The target is the tRNA-binding domain of methionine--tRNA ligase from Staphylococcus aureus.

Target sequence: DFDKVEIKAATIIDAEHVKKSDKLLKIQVDLDSEQRQIVSGIAKFYTPDDIIGKKVAVVTNLKPAKLMGQKSEGMILSAEKDGVLTLVSLPSAIPNGAVIK

Starting nanobody binder, numbered sequentially along the chain: QVQLQESGGGLVQPGGSLRLSCAASGFTSSERRRSWVRQAPGEGREWVSSISVSSGKIYYADSVKGRFTIARDNVKNTLYLLMDSLKSDDTAVYYCARTTKTKEKFTISWGQGTQVTVSS

Structure prediction before any mutation:
């Protein structure tokens, strides 16, 4: 079942708060072959400025969803415990689009 | 609409410097960020640096911090990347990009790229 989940390296190239939400960021990621919008519930932990340029792990084969009217085409992986959340990040040298196994 | 044209690339020895330029033509009030992104032969794109249009905040990839400087000339509508202490690993095609947002849709526009080669 894990082999059915597709995870790739991507860079966050833009982000902003979702209007009328205190939990959602609208995030643009570069996967090399394409760019996608992802909506993520990390606004209580990160500002848009905190995440520009981060190399992150993205689940790329989810069905698109809408959150607060915004299209989301994947999921940025994070780790959370005891009120601390961090994005699962990769070294900057790894190319966008690299497959995570 | 808006066109992006990079220039200033070339061949340089390790330790050398270059200044890249990216002239934007056309006008848009919805611009959010300008960025430099590079692509080494046979690799995917690697983000290098960005500047926020509204706040002026500047961001660098760890691989270039302390060596590269991004700057924006709003009068000339031109983005610069000043590259110092160049290494062979900096060899790549450098693209400028701009992010715009209209009607809640983000759009990324790319230039054609300029080649930087760091070789002795």
């Amino acid at each position: 079942d894990f082999d059915k989940v597709e995870i790739k390296a991507a860079t966050i190239i833009d982000a902003e708060h979702v209007k009328k939400s205190d939990k959602l960021l609208k995030i643009q990621v570069d996967l090399d072959s394409e760019q996608r919008q992802i909506v993520s519930g990390i606004a209580k932990f990160y500002t848009p400025d905190d995440i520009i340029g981060k190399k992150v792990a993205v689940v790329t084969n989810l069905k698109p969803a809408k959150l607060m009217g915004q299209k989301s085409e994947g999921m940025i992986l994070s780790a959370e415990k005891d009120g601390v959340l961090t994005l699962v990040s990769l070294p900057s040298a790894i190319p966008n689009g690299a497959v995570i196994k | 609409q808006v066109q992006l044209q990079e220039s200033g690339g070339g061949l340089v020895q390790p330790g050398g410097s270059l200044r890249l330029s990216c002239a934007a033509s056309g006008f848009t009030s919805s611009e959010r960020r300008r960025s430099w992104v590079r692509q080494a032969p046979g690799e995917g794109r690697e983000w290098v640096s960005s500047i926020s249009v509204s706040s002026g905040k500047i961001y660098y990839a760890d691989s270039v911090k302390g060596r590269f400087t991004i700057a924006r000339d709003n009068v000339k509508n031109t983005l610069y990347l000043l590259m110092d202490s160049l290494k062979s690993d900096d060899t790549a095609v450098y693209y400028c990009a701009r992010t715009t947002k209209t009607k809640e849709k983000f759009t990324i526009s790319w230039g054609q790229g300029t080649q930087v080669t760091v070789s002795s």

All structures and outcomes here are computed predictions, unverified by experiment.

## Variant 1: Arg32Tyr

With Arg32Tyr in CDR1, would the binder hold the target more firmly?

Result: No, it is predicted to hold less firmly, and the start remains the running best. Binder Arg32 forms salt bridges with target Asp14 and Glu16 and hydrogen-bonds to the backbone of Ala15. The variant has no reliable pose, but neutral tyrosine presumably cannot replace this charge pairing.

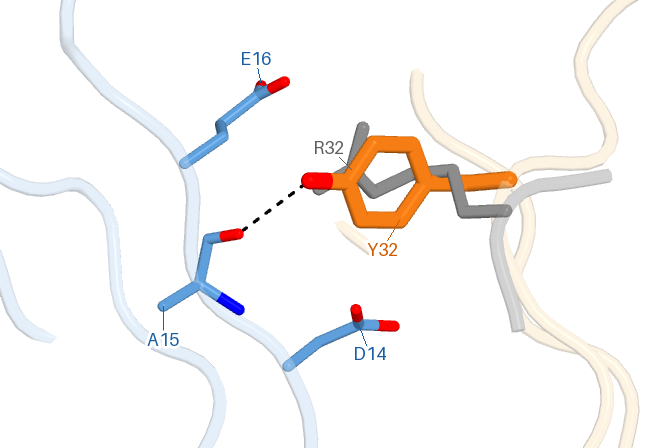
Arg32Tyr near target Asp14, Ala15 and Glu16, with the old side chain gray, the new one orange and target residues blue. Each close-up shows one of several predicted models, with close polar atoms joined by dashes; the text goes by what most predictions agree on, which may be fewer bonds.

## Variant 2: Glu104Leu

Were the binder to carry Glu104Leu in CDR3, how would it fare?

Result: Likely worse than the running best, so the edit is dropped. Binder Glu104 lies near the like-charged target Glu16 but engages target Lys26 through a salt bridge and a backbone hydrogen bond. Losing the charge may explain the decline, though leucine's placement is uncertain.

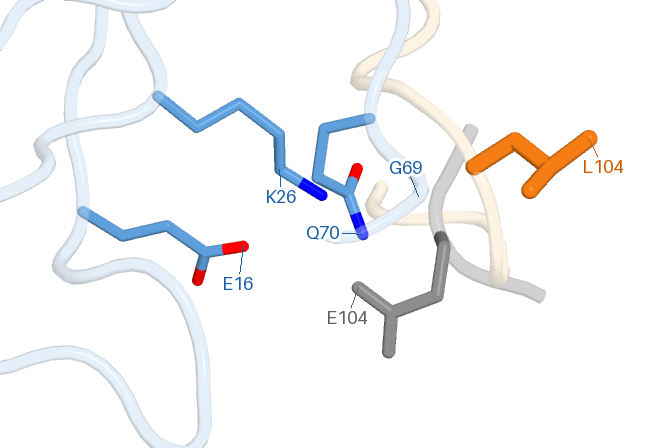
Glu104Leu with target Glu16, Lys26, Gly69 and Gln70.

## Variant 3: Ser50Asn

Does Ser50Asn in CDR2 strengthen the binder's hold?

Result: Yes, predicted binding strengthens, and this becomes the running best. Either side chain only grazes target Ile52, so direct contact does not explain the gain. The effect may be indirect: binder framework residue Trp47 leaves target Gly53, settles against Ile13 and Asp30, and hydrogen-bonds to Asp30, although some hydrogen bonds elsewhere disappear.

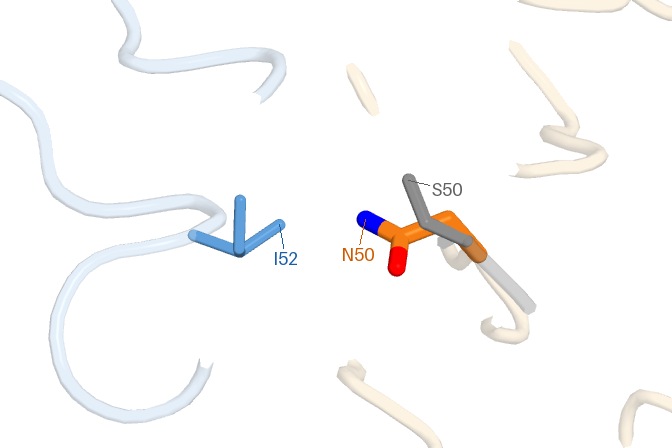
Ser50Asn beside target Ile52.

## Variant 4: Lys57Ser, Glu104Asp, Phe106Ala

What do Lys57Ser in CDR2 and Glu104Asp and Phe106Ala in CDR3 do to binding?

Result: They leave predicted binding about unchanged and are not kept. Binder Ser57 hydrogen-bonds to target Asp49, where lysine rested, and binder Asp104 trades target Lys26 for a backbone hydrogen bond to Gln37. Of phenylalanine's target partners, Asp14, Glu16, Lys26 and Gln28, alanine retains only Gln28. A new salt bridge from binder Lys101 to target Asp14 may help compensate.

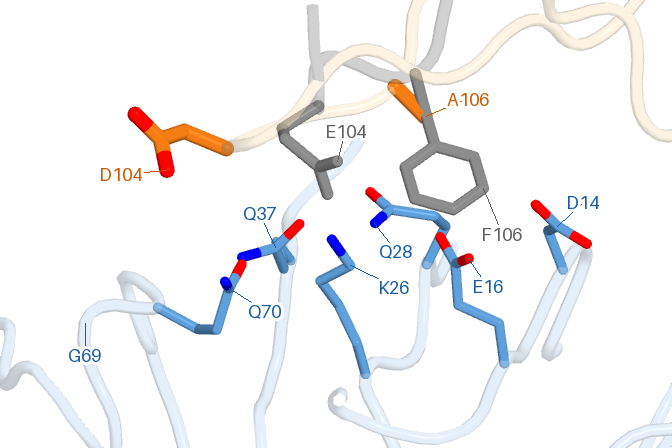
Glu104Asp and Phe106Ala with target residues including Lys26, Gln28 and Gln37.

## Variant 5: Lys57Ser, Thr99Val, Phe106Ala

Does combining Lys57Ser with the CDR3 edits Thr99Val and Phe106Ala sacrifice binding strength?

Result: Probably, by prediction, so the running best stands. Binder Ser57 again hydrogen-bonds to target Asp49, position 99 shifts from target Asp14 to Ile13, and binder Ala106 reaches only target Gln28. Binder Arg32 also loses its bond to the target's Ala15 backbone. No single edit can be blamed.

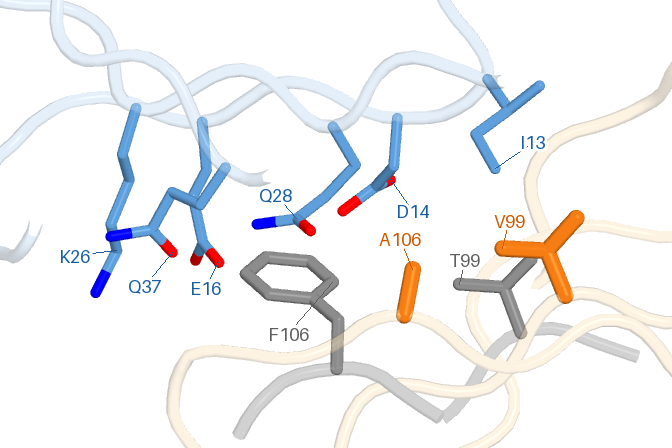
Phe106Ala and Thr99Val with target residues including Ile13, Asp14 and Gln28.

## Variant 6: Glu104Asp

Given Glu104Asp alone, would the binder grip more firmly?

Result: No, its expected grip is about the same, and the edit is set aside. The shorter aspartate loses the backbone hydrogen bond to target Lys26 but keeps the salt bridge. Compared with leucine, this suggests that an acidic group matters more here than side-chain length.

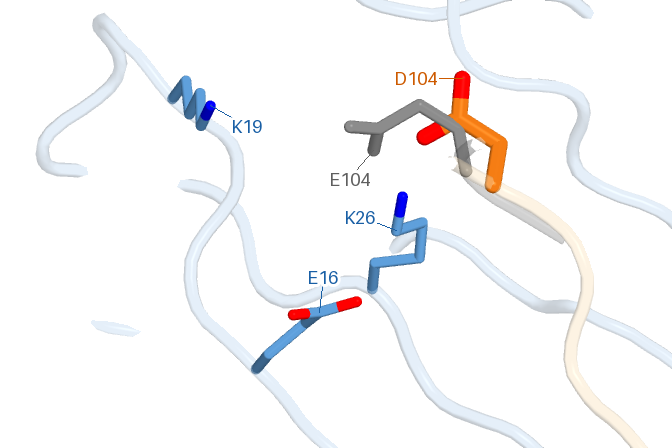
Glu104Asp with target Glu16, Lys19 and Lys26.

## Variant 7: Ser52Lys

How would a binder carrying Ser52Lys in CDR2 compare with the running best?

Result: Likely better, and the edit is carried forward. Serine has no lasting contact with the target, whereas lysine forms a salt bridge with Asp49, in a target helix. Its length and positive charge plausibly let it engage an acid that serine cannot reach.

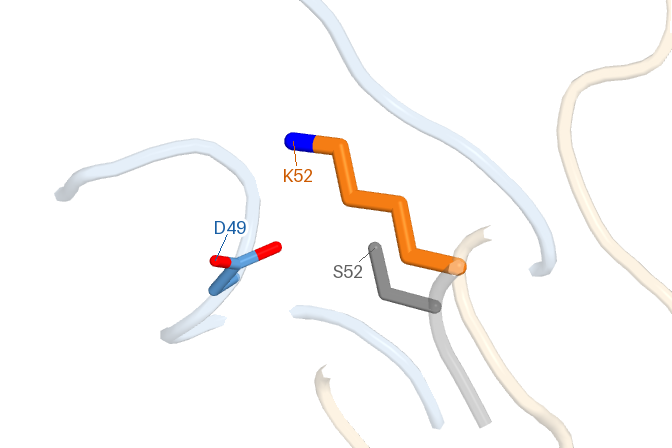
Ser52Lys with target Asp49.

## Variant 8: Arg32Lys

Does Arg32Lys in CDR1 tighten the binder's hold?

Result: No, modelled binding weakens, so arginine stays. Lysine preserves the salt bridges to target Asp14 and Glu16 but loses the packing against Glu16 and the hydrogen bond to the Ala15 backbone. Charge alone seems insufficient: arginine's broad, flat tip offers more hydrogen-bond donors.

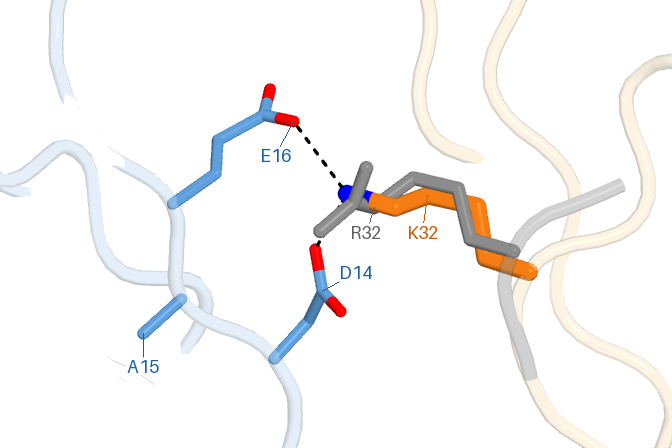
Arg32Lys with target Asp14, Ala15 and Glu16.

## Variant 9: Asn50Ser, Glu104Asp, Phe106Ala

How do Asn50Ser, Glu104Asp and Phe106Ala together affect binding?

Result: They greatly impair predicted binding and are discarded. In the running best, binder Phe106 lies against target Ile13, Asp14 and Gln28. Removing its ring may contribute, but variant 4 tolerates that loss, and without a dependable pose the cause stays unresolved.

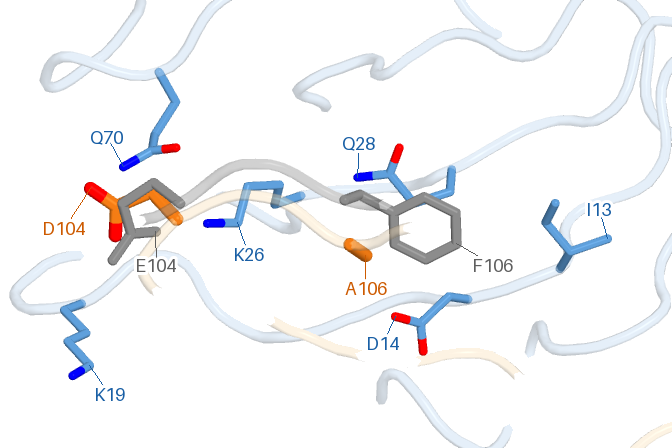
Glu104Asp and Phe106Ala with target residues including Ile13, Asp14, Lys26 and Gln28.

## Variant 10: Phe106His

Does Phe106His in CDR3 cost binding strength?

Result: No, computed strength is roughly preserved, and the running best keeps phenylalanine. Histidine gives up packing against target Ile13 and Asp14, rests against Lys26 and Gln28, and hydrogen-bonds to Glu16 and Gln28. On this largely polar strand surface, those bonds may offset the lost packing.

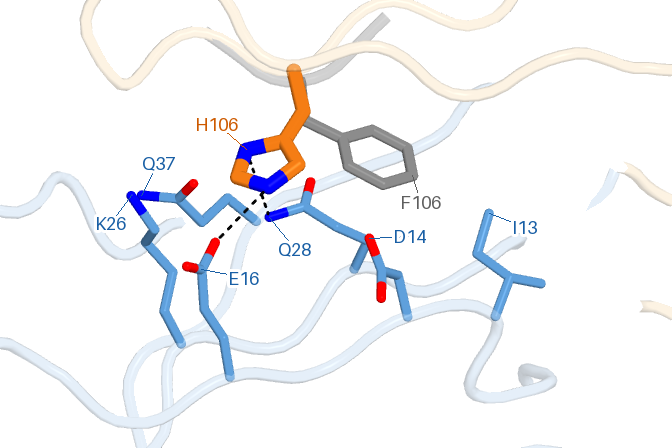
Phe106His with target residues including Glu16, Lys26 and Gln28.

## Variant 11: Asn50Trp, Lys57Glu, Glu104Asp

Would Asn50Trp, Lys57Glu and Glu104Asp give the binder a firmer hold?

Result: No, the predicted hold is far weaker, and none is kept. No trustworthy pose emerges. Tryptophan may crowd the space near target Ile52, and binder Glu57 may repel target Asp49, but neither edit is tested alone.

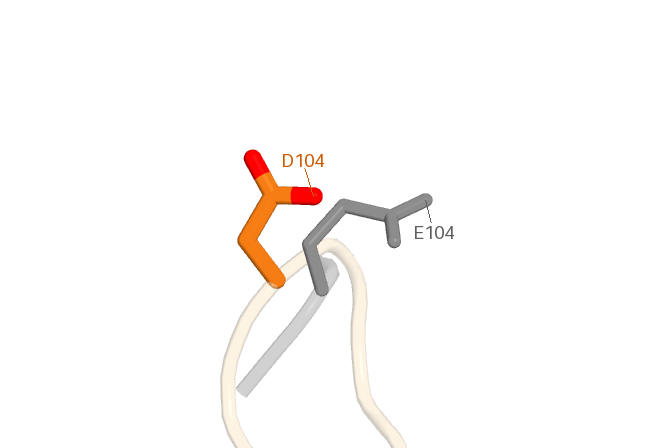
Glu104Asp, with the old binder laid onto the new pose and no target residue close enough to draw.

## Variant 12: Ser30Gly, Thr99Ile, Glu104Asp

Were the binder to carry Ser30Gly in CDR1 with Thr99Ile and Glu104Asp, how would it fare?

Result: Likely slightly better, and all three enter the running best. Binder position 30 makes no stable target contact either way, and Asp104 keeps the salt bridge to target Lys26. Where threonine only brushes target Asp14, binder Ile99 nestles against target Ile13. That hydrophobic pairing may help, but the gain belongs to the combination.

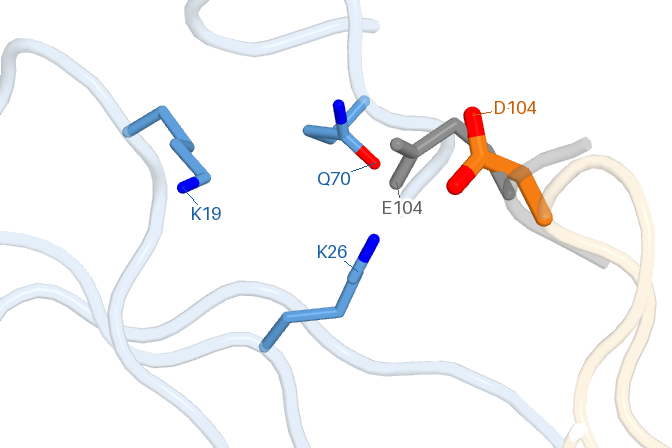
Glu104Asp with target Lys19, Lys26 and Gln70.

## Variant 13: Asn50Ser

Does Asn50Ser by itself strengthen binding?

Result: No, predicted binding stays roughly level, and asparagine remains. Both residues merely skim target Ile52. Asparagine's advantage in variant 3 therefore seems to depend on the rest of the binder.

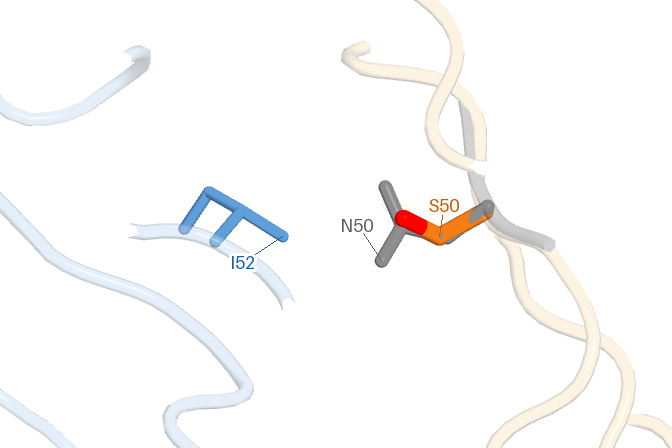
Asn50Ser beside target Ile52.

## Variant 14: Arg32Tyr

What does Arg32Tyr do to binding in the current running best?

Result: It severely impairs predicted binding and is rejected. The variant cannot be placed with confidence. The edits gathered since the start apparently cannot cover for arginine's contacts with target Asp14, Ala15 and Glu16.

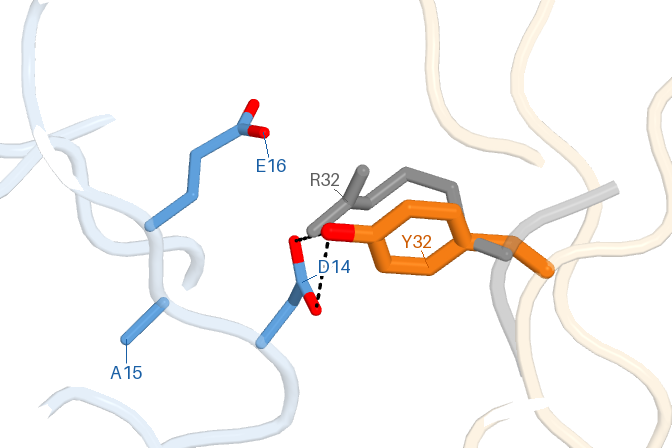
Arg32Tyr with target Asp14, Ala15 and Glu16.

## What does this target want from a binder?

The overall best is variant 12, which carries Ser30Gly, Ser50Asn, Ser52Lys, Thr99Ile and Glu104Asp. It is predicted to bind far better than the start, with moderate confidence in its modelled interface.

Final sequence: QVQLQESGGGLVQPGGSLRLSCAASGFTSGERRRSWVRQAPGEGREWVSNIKVSSGKIYYADSVKGRFTIARDNVKNTLYLLMDSLKSDDTAVYYCARITKTKDKFTISWGQGTQVTVSS

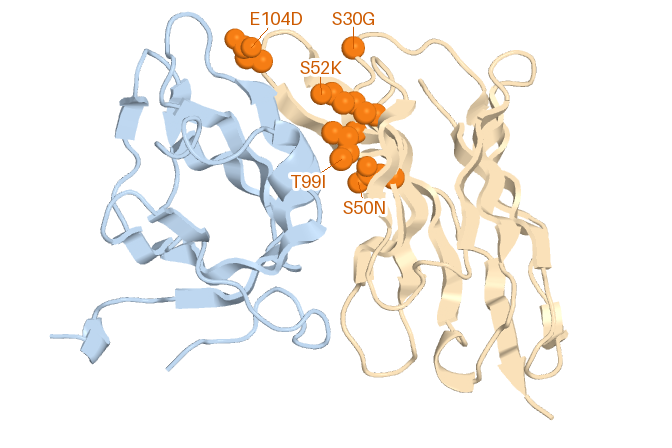
The final complex, with the target pale blue, the binder pale orange and side chains that differ from the start as orange spheres.

The predictions favor positive side chains facing the target's acids: binder Arg32 at target Asp14 and Glu16, and binder Lys52 at target Asp49. The binder's unedited Arg33, Arg45 and Lys101 follow the same pattern, while an acid of either length at binder position 104 suits target Lys26.

Modelled packing comes from binder Trp47 and Ile99 around target Ile13, binder Tyr59 at target Ile52, and binder Ile108 at target Gln35, though none is tested in isolation. At binder position 106, phenylalanine and histidine serve about equally.

The predictions argue against tyrosine or even lysine at binder position 32, and against leucine at 104. Alanine at 106, tryptophan at 50 and glutamate at 57 warrant caution, though that evidence comes only from combined edits.